Reading a minibinder interface on a 2'-5' RNA ligase family protein

The target is a 2'-5' RNA ligase family protein from a Candidatus Competibacteraceae bacterium.

Target sequence: MITDSGEHSLWLLPSRPDEKRLQELIQELSAEFGTPCFQPHLTLLGDVTLGRAKIKQGARQALTNTAPINAQVLEIGYLDEYFRSFFLRMNHQPALLALYERSCQQLGVAPDSGFMPHISLLYGPLQLAAKKALQMRLMPALVRETICFDRVAVVRSAKSVPIHDWTVLDILALQ

The 69-residue starting minibinder: METYMERLLEIWQRLDKRQQALLIKVVVNSDDDEVERIFEKWEEVKDRLDSEDAVKEFVKFLKEVAKNQ

In silico complex, binder last:
């Protein structure tokens, strides 16, 4: 069952229509490449060692008076990193960055100047040629699209937690 | 300033499905310097020729690149 182990993350979640479309895509890629399937999300803060109750309290304060956030997909990116293997890179939308900064403040985490807002589509290794082909295949439908984010989730999710054990613990609506 | 993806999308929108498949084949087998030369070729033909002739000449260029890969 869910523990207060301090292996938590704070996720920004796409609205239900965007979540449905992104979930279907993640499922298709998982089936095609044999990679893990997971819920679409933008990580605000990962690998947070605070307990669930403290993270929830901080998240509630950080999102106070925050309306749903519309951000644009700038590009499809890939890196040779397990958890940033293939992803949608989002623009530096001011409300999104402000929410990130308030989340850091509330949770006592120093902001990362290199914060890159993104939604992963695939985790784990994939051949470079396959990443390039997939990027070309997906770009017409996704680049310049707007994703609406309307919820923040406290999740049991960290590098040390197997993906199949990732669990949404609390959801807080923006507004 | 145009991103890599915006430059690709501009080209993509001008091509039919068969030509798009050729672009994919060429780009997948190209390093970053080669992709930049492909972008430069597109800009050159786009600036010099009308739309239909620009695409025709660009596709001929892509076929030549593919032969040399």
């Amino acid at each position: 069952m869910i523990t207060d182990s301090g292996e938590h993350s704070l996720w920004l979640l796409p609205s239900r229509p965007d979540e449905k479309r992104l979930q279907e895509l993640i499922q298709e890629l998982s089936a095609e490449f044999g990679t893990p399937c997971f819920q679409p999300h933008l990580t605000l803060l990962g690998d947070v060692t605070l307990g669930r109750a403290k993270i929830k309290q901080g998240a509630r304060q950080a999102l106070t008076n925050t309306a749903p956030i519309n951000a644009q997909v700038l590009e499809i990116g890939y890196l040779d990193e397990y958890f940033r293997s293939f992803f949608l890179r989002m623009n530096h939308q001011p409300a999104l960055l402000a929410l990130y900064e308030r989340s850091c403040q509330q949770l006592g985490v120093a902001p990362d100047s290199g914060f890159m807002p993104h939604i992963s589509l695939l985790y784990g290794p994939l051949q470079l040629a396959a990443k390039k082909a997939l990027q070309m295949r997906l770009m017409p439908a996704l680049v310049r699209e707007t994703i609406c984010f309307d919820r923040v989730a406290v999740v049991r999710s960290a590098k040390s937690v197997p993906i199949h054990d990732w669990t949404v613990l609390d959801i807080l609506a923006l507004q | 300033m145009e991103t890599y993806m915006e430059r690709l999308l501009e080209i993509w929108q001008r091509l039919d499905k068969r030509q798009q498949a050729l672009l994919i084949k060429v780009v997948v087998n190209s390093d970053d310097d080669e992709v930049e030369r492909i972008f430069e070729k597109w800009e050159e033909v786009k600036d010099r020729l009308d739309s239909e002739d620009a695409v025709k000449e660009f596709v001929k260029f892509l076929k030549e690149v593919a032969k040399n890969q």

The site combines a helical stretch of the target, including K132, A133, Q135, M136, M139 and P140, with loop residue V143 and strand residues such as L74, E75, I76 and R144. All structures and binding effects here are computed, and would need experiments to confirm them.

Each round makes replacements in the baseline, the best design so far. At first that is the starting binder, which has no reliably predicted position on the target.

Round 1 is Y4H/I24K, and the predicted interaction is greatly strengthened. A defined complex now appears, with K24 on the binder's second helix lying against target M136, while H4 on the first helix makes no persistent contact. Lysine's long carbon chain can suit a methionine neighbour, but either replacement could be responsible. Both enter the baseline.

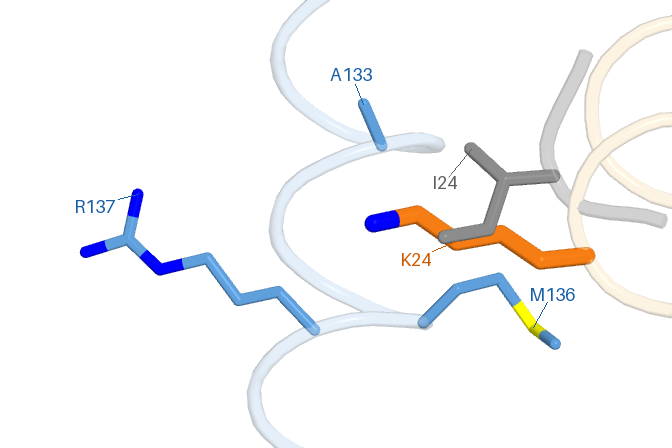
I24K near target A133, M136 and R137, with the old side chain gray, the new one orange and target residues blue. Here and below, any dashes link polar atoms that lie close in one sampled model; the description keeps to bonds found in a majority of the models.

Round 2 is E6D, which in the modelled complex binds less favorably than the baseline. Both acids at this first-helix position form a salt bridge with target R144, but binder E2 loses its bridge to that arginine and binder L9 leaves target M139. Aspartate is one carbon shorter, so keeping the charge pair may pull the helix out of place.

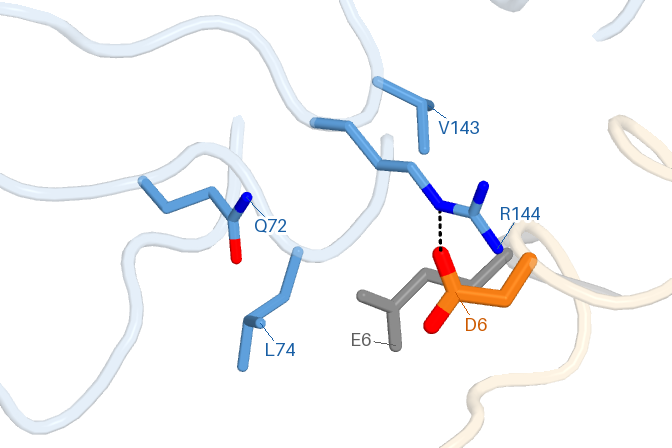
E6D beside target Q72, L74, V143 and R144.

Round 3 is V28E, and the predicted change in binding is a decrease. On the second helix, V28 rests against target K132 and makes a backbone hydrogen bond to it, whereas E28 lies against target A133 and M136. Those nonpolar neighbours probably offer little to a carboxylate.

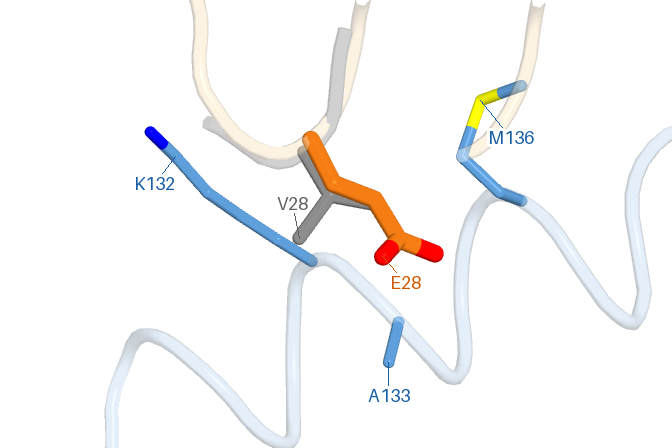
V28E with target K132, A133 and M136.

Round 4 is E6F/L8A, and the computed interaction is greatly weakened, leaving no dependable binding arrangement. Phenylalanine cannot reproduce the E6 salt bridge to target R144, and alanine lacks most of the side chain that L8, also on the first helix, lays on target M139. Either loss could matter.

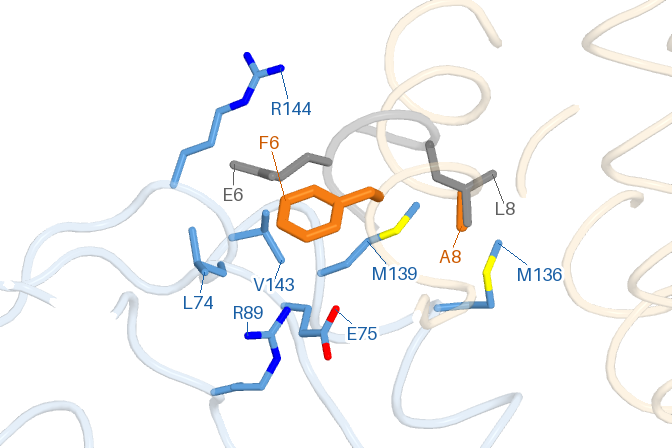
E6F/L8A amid target residues including M136, M139, V143 and R144.

Round 5 is E2Q/L8V, modelled to bind far less favorably than the baseline. The binder can no longer be placed reliably. Glutamine removes the charge that E2, in the N-terminal loop, pairs with target R144, while valine shortens the side chain reaching target M139. This round cannot separate the two effects.

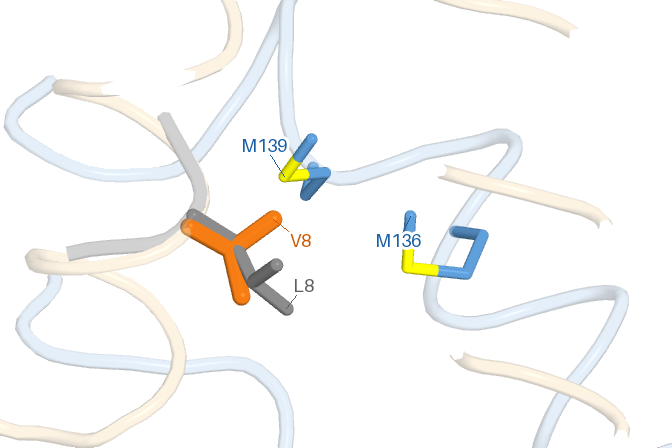
L8V next to target M136 and M139.

Round 6 is L9Q/E10K, and predicted binding falls sharply, with no clear docking position. In the baseline's first helix, L9 contacts target M139 and V143, and E10 pairs with target R144. A polar amide on that greasy patch and a positive charge near arginine are both plausible causes.

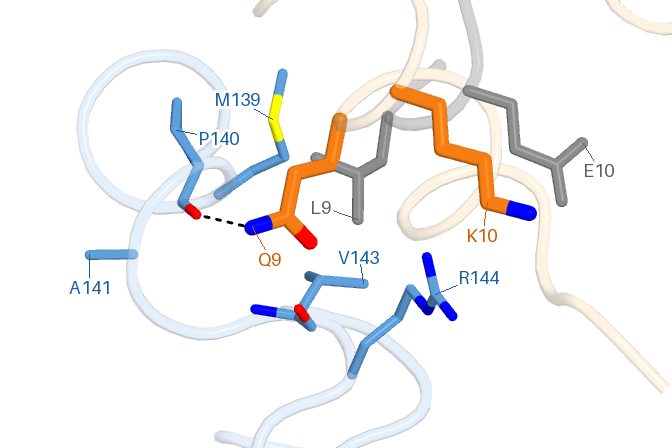
L9Q/E10K facing target M139, P140, A141, V143 and R144.

Round 7 is M5S/R14K, and the predicted interaction is strengthened. Binder M5 spreads over target E75, Q135, M139 and V143. The smaller S5 keeps target E75 and V143 and adds a hydrogen bond to the backbone of target I76, while binder V28 gains target A133. Position 14, further along the first helix, has no lasting target contact either way. That makes serine the likelier contributor, though it is not tested alone. Both replacements carry forward.

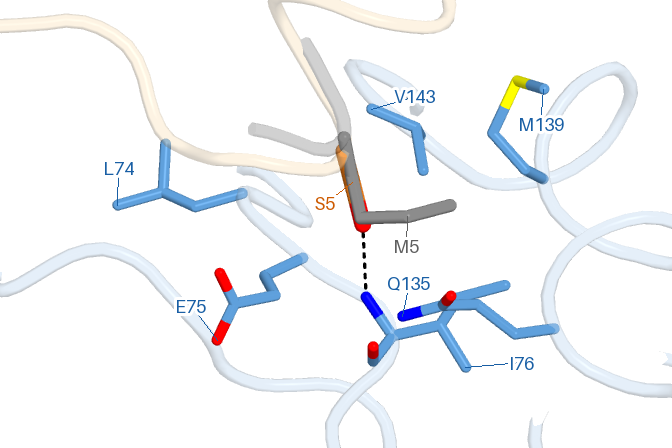
M5S among target L74, E75, I76, Q135, M139 and V143.

Round 8 is K24P, modelled to bind about as favorably as the baseline. Proline still touches target M136, although binder W12 loses its contact there. The positive charge at position 24 therefore seems dispensable. With no clear gain, K24 stays.

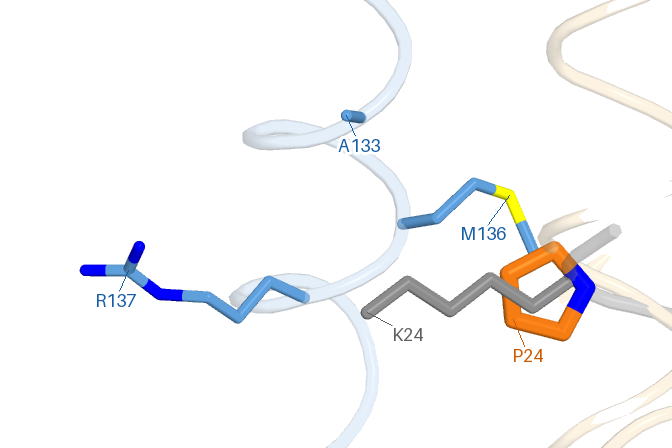
K24P near target A133, M136 and R137.

Round 9 is E2W/L8I, and the computed result is a large decrease in binding. W2 lies against target R144 in place of a salt bridge. L8, which in this baseline contacts target M136, becomes an isoleucine touching target M139 as well. Extra contact need not mean better fit, and isoleucine's branch next to the backbone may sit awkwardly here, but the bulky tryptophan could also be responsible.

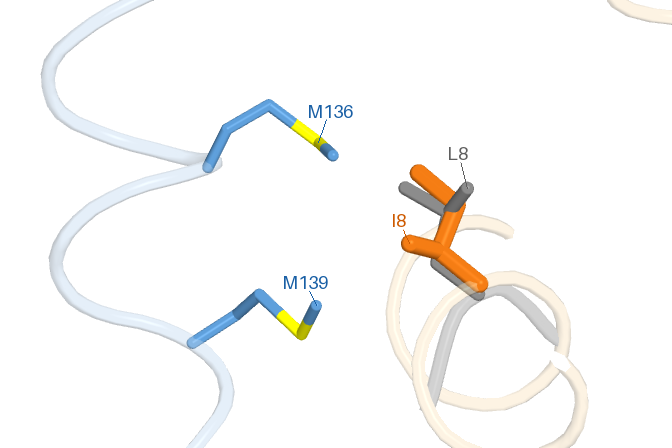
L8I beside target M136 and M139.

Round 10 is E6K/S30A, and the predicted interaction is greatly weakened. K6 puts a positive charge beside target R144, where glutamate formed a salt bridge. In a binder loop, A30 keeps serine's backbone hydrogen bond to target K132, so repulsion is the more likely explanation. The interface also rearranges: among other shifts, binder E2 loses its bridge, binder T3 leaves target L74, and binder L9 trades target M139 for P140.

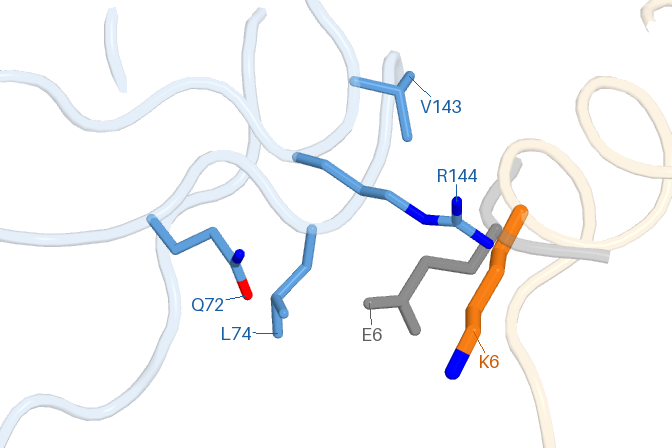
E6K with target Q72, L74, V143 and R144.

Round 11 is S5E/E6D, modelled to bind far less favorably, with no convincing complex. Glutamate removes the serine hydroxyl near the backbone of target I76 and brings a negative charge toward target E75. That probably adds to the penalty already seen for E6D alone.

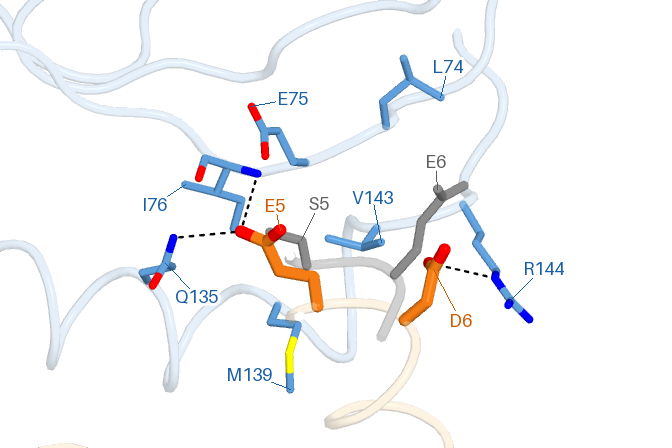
S5E/E6D around target residues including E75, I76, V143 and R144.

Round 12 is W12Y/V28Y, and expected binding drops steeply as the binder's placement becomes uncertain. W12 on the first helix covers target M136, M139 and P140, while V28 fits against target K132 and A133. Tyrosine may be too small for the first job, too large for the second, or both.

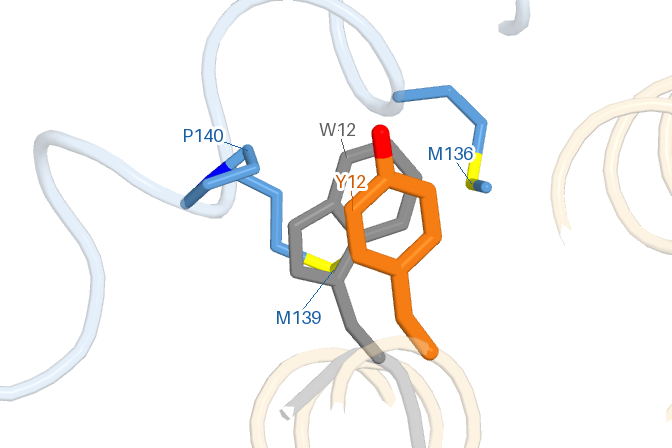
W12Y over target M136, M139 and P140.

Round 13 is H4Y/E6D, and the computed interaction is greatly weakened. H4 only grazes target E75 and Q135, whereas the restored tyrosine settles against the latter. D6 keeps its bridge to target R144, but the binder's E2 bridge and the L9 contact with target M139 disappear, as in round 2. Binder V27 also leaves target M136, and new contacts from binder L8 and V28 do not compensate. The drop exceeds that of E6D alone, hinting that histidine is preferable at position 4, although the baselines differ.

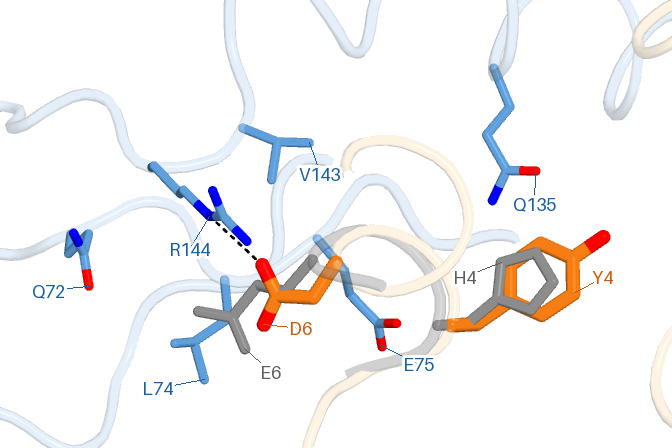
H4Y/E6D near target residues including E75, Q135 and R144.

Round 14 is E2L, and the modelled complex is more favorable than the baseline. The salt bridge to target R144 gives way to a glancing leucine contact, so the contacts do not explain the gain. Evidently this bridge is expendable, perhaps because binder E6 already pairs with that arginine. This shifts suspicion in rounds 5 and 9 toward position 8. L2 joins the baseline.

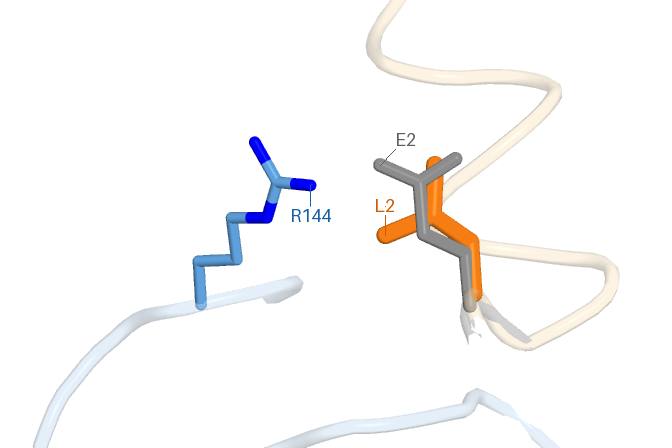
E2L next to target R144.

Round 15 is V65I, and predicted binding is essentially unchanged. Neither side chain at this fourth-helix position keeps contact with the target, consistent with a conservative replacement outside the interface. V65 stays.

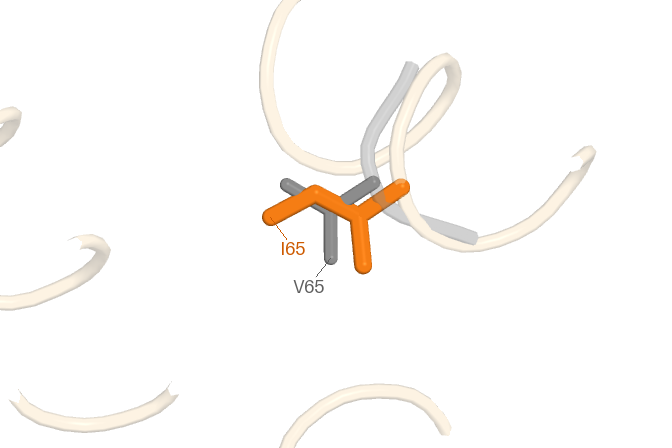
V65I, with no target residue close enough to draw.

Round 16 is L8F, and the predicted interaction is greatly weakened. Leucine sits against target M136, but with phenylalanine no reliable complex emerges. Since this replacement comes alone, it shows that hydrophobicity is not enough at position 8. The rigid, larger ring probably does not fit.

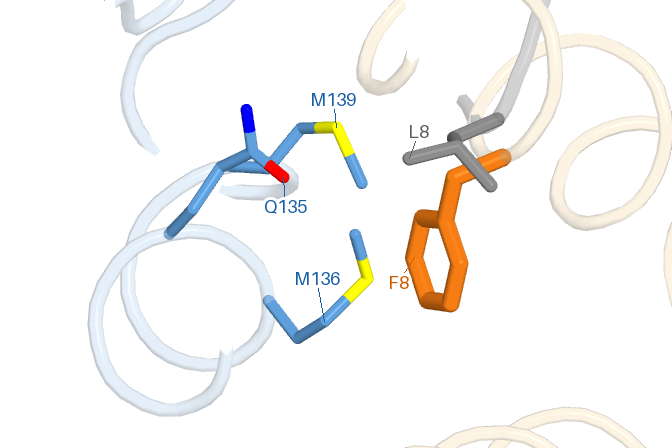
L8F beside target Q135, M136 and M139.

Round 17 is L8T/W12F, modelled to bind far less favorably and without a settled orientation. Threonine offers target M136 a shorter, more polar side chain, and phenylalanine has less surface than tryptophan to cover target M136, M139 and P140. Both may erode the same hydrophobic patch.

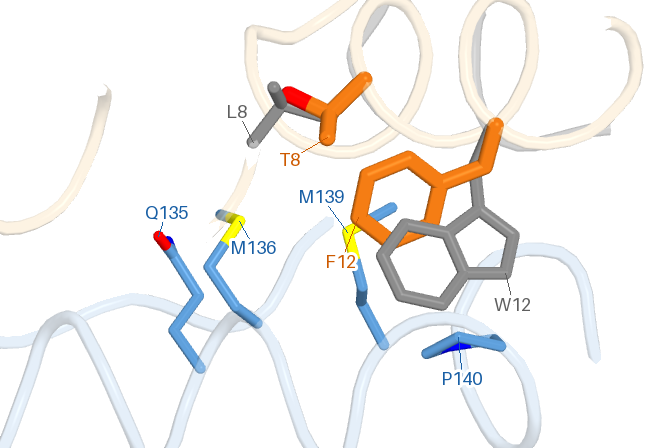
L8T/W12F with target Q135, M136, M139 and P140.

Round 18 is L8T/L23W, and the computed change is a large decrease in binding, again with no trustworthy placement. Binder L8 and L23 reach target M136 from the first and second helices. Threonine may leave a gap and tryptophan may crowd the site, but neither is tested separately.

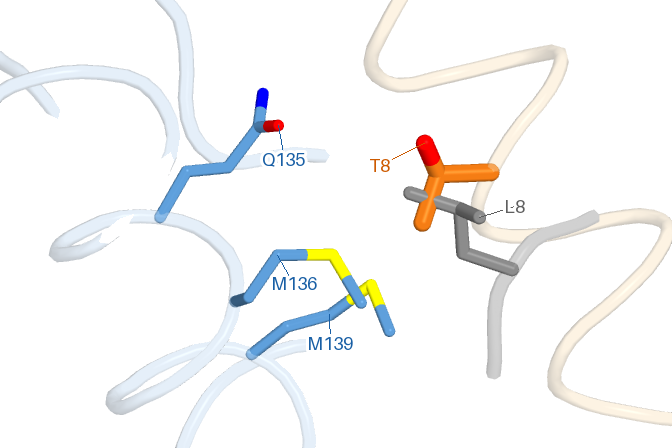
L8T near target Q135, M136 and M139.

The best design overall is the round 14 baseline, carrying E2L/Y4H/M5S/R14K/I24K. It has a confidently modelled interface and is predicted to bind far better than the start.

Its sequence: MLTHSERLLEIWQKLDKRQQALLKKVVVNSDDDEVERIFEKWEEVKDRLDSEDAVKEFVKFLKEVAKNQ

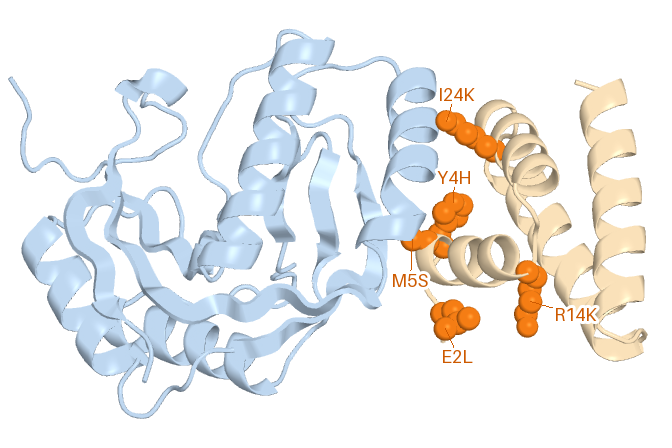
The whole final complex, with the target pale blue, the binder pale orange and side chains that differ from the start as orange spheres.

For this target, the predictions favor closely fitted nonpolar side chains over its methionine patch. Binder L8, W12, L23, K24 and V27 surround target M136, while binder L9 and W12 extend the cover to target M139, P140 and V143. Keep leucine at 8, since every variant that changes it fares far worse, although only phenylalanine is tested alone. The case for binder L9, W12 and L23 rests on contacts and paired replacements. Position 24 accepts lysine or proline, and position 28 favors valine over glutamate beside target K132 and A133.

Along the target's strands, the predictions favor precise polar contacts. Binder T3, H4 and S5 hydrogen bond to target L74 through I76, with a small hydroxyl side chain at 5 apparently well suited, and glutamate at 6 supplies both the charge and the reach for target R144. Position 2 does better with leucine than with another acid. Avoid shortening or reversing the charge at 6 or putting a bulky ring at 8, and be wary of polar replacements for the leucines that face the methionines.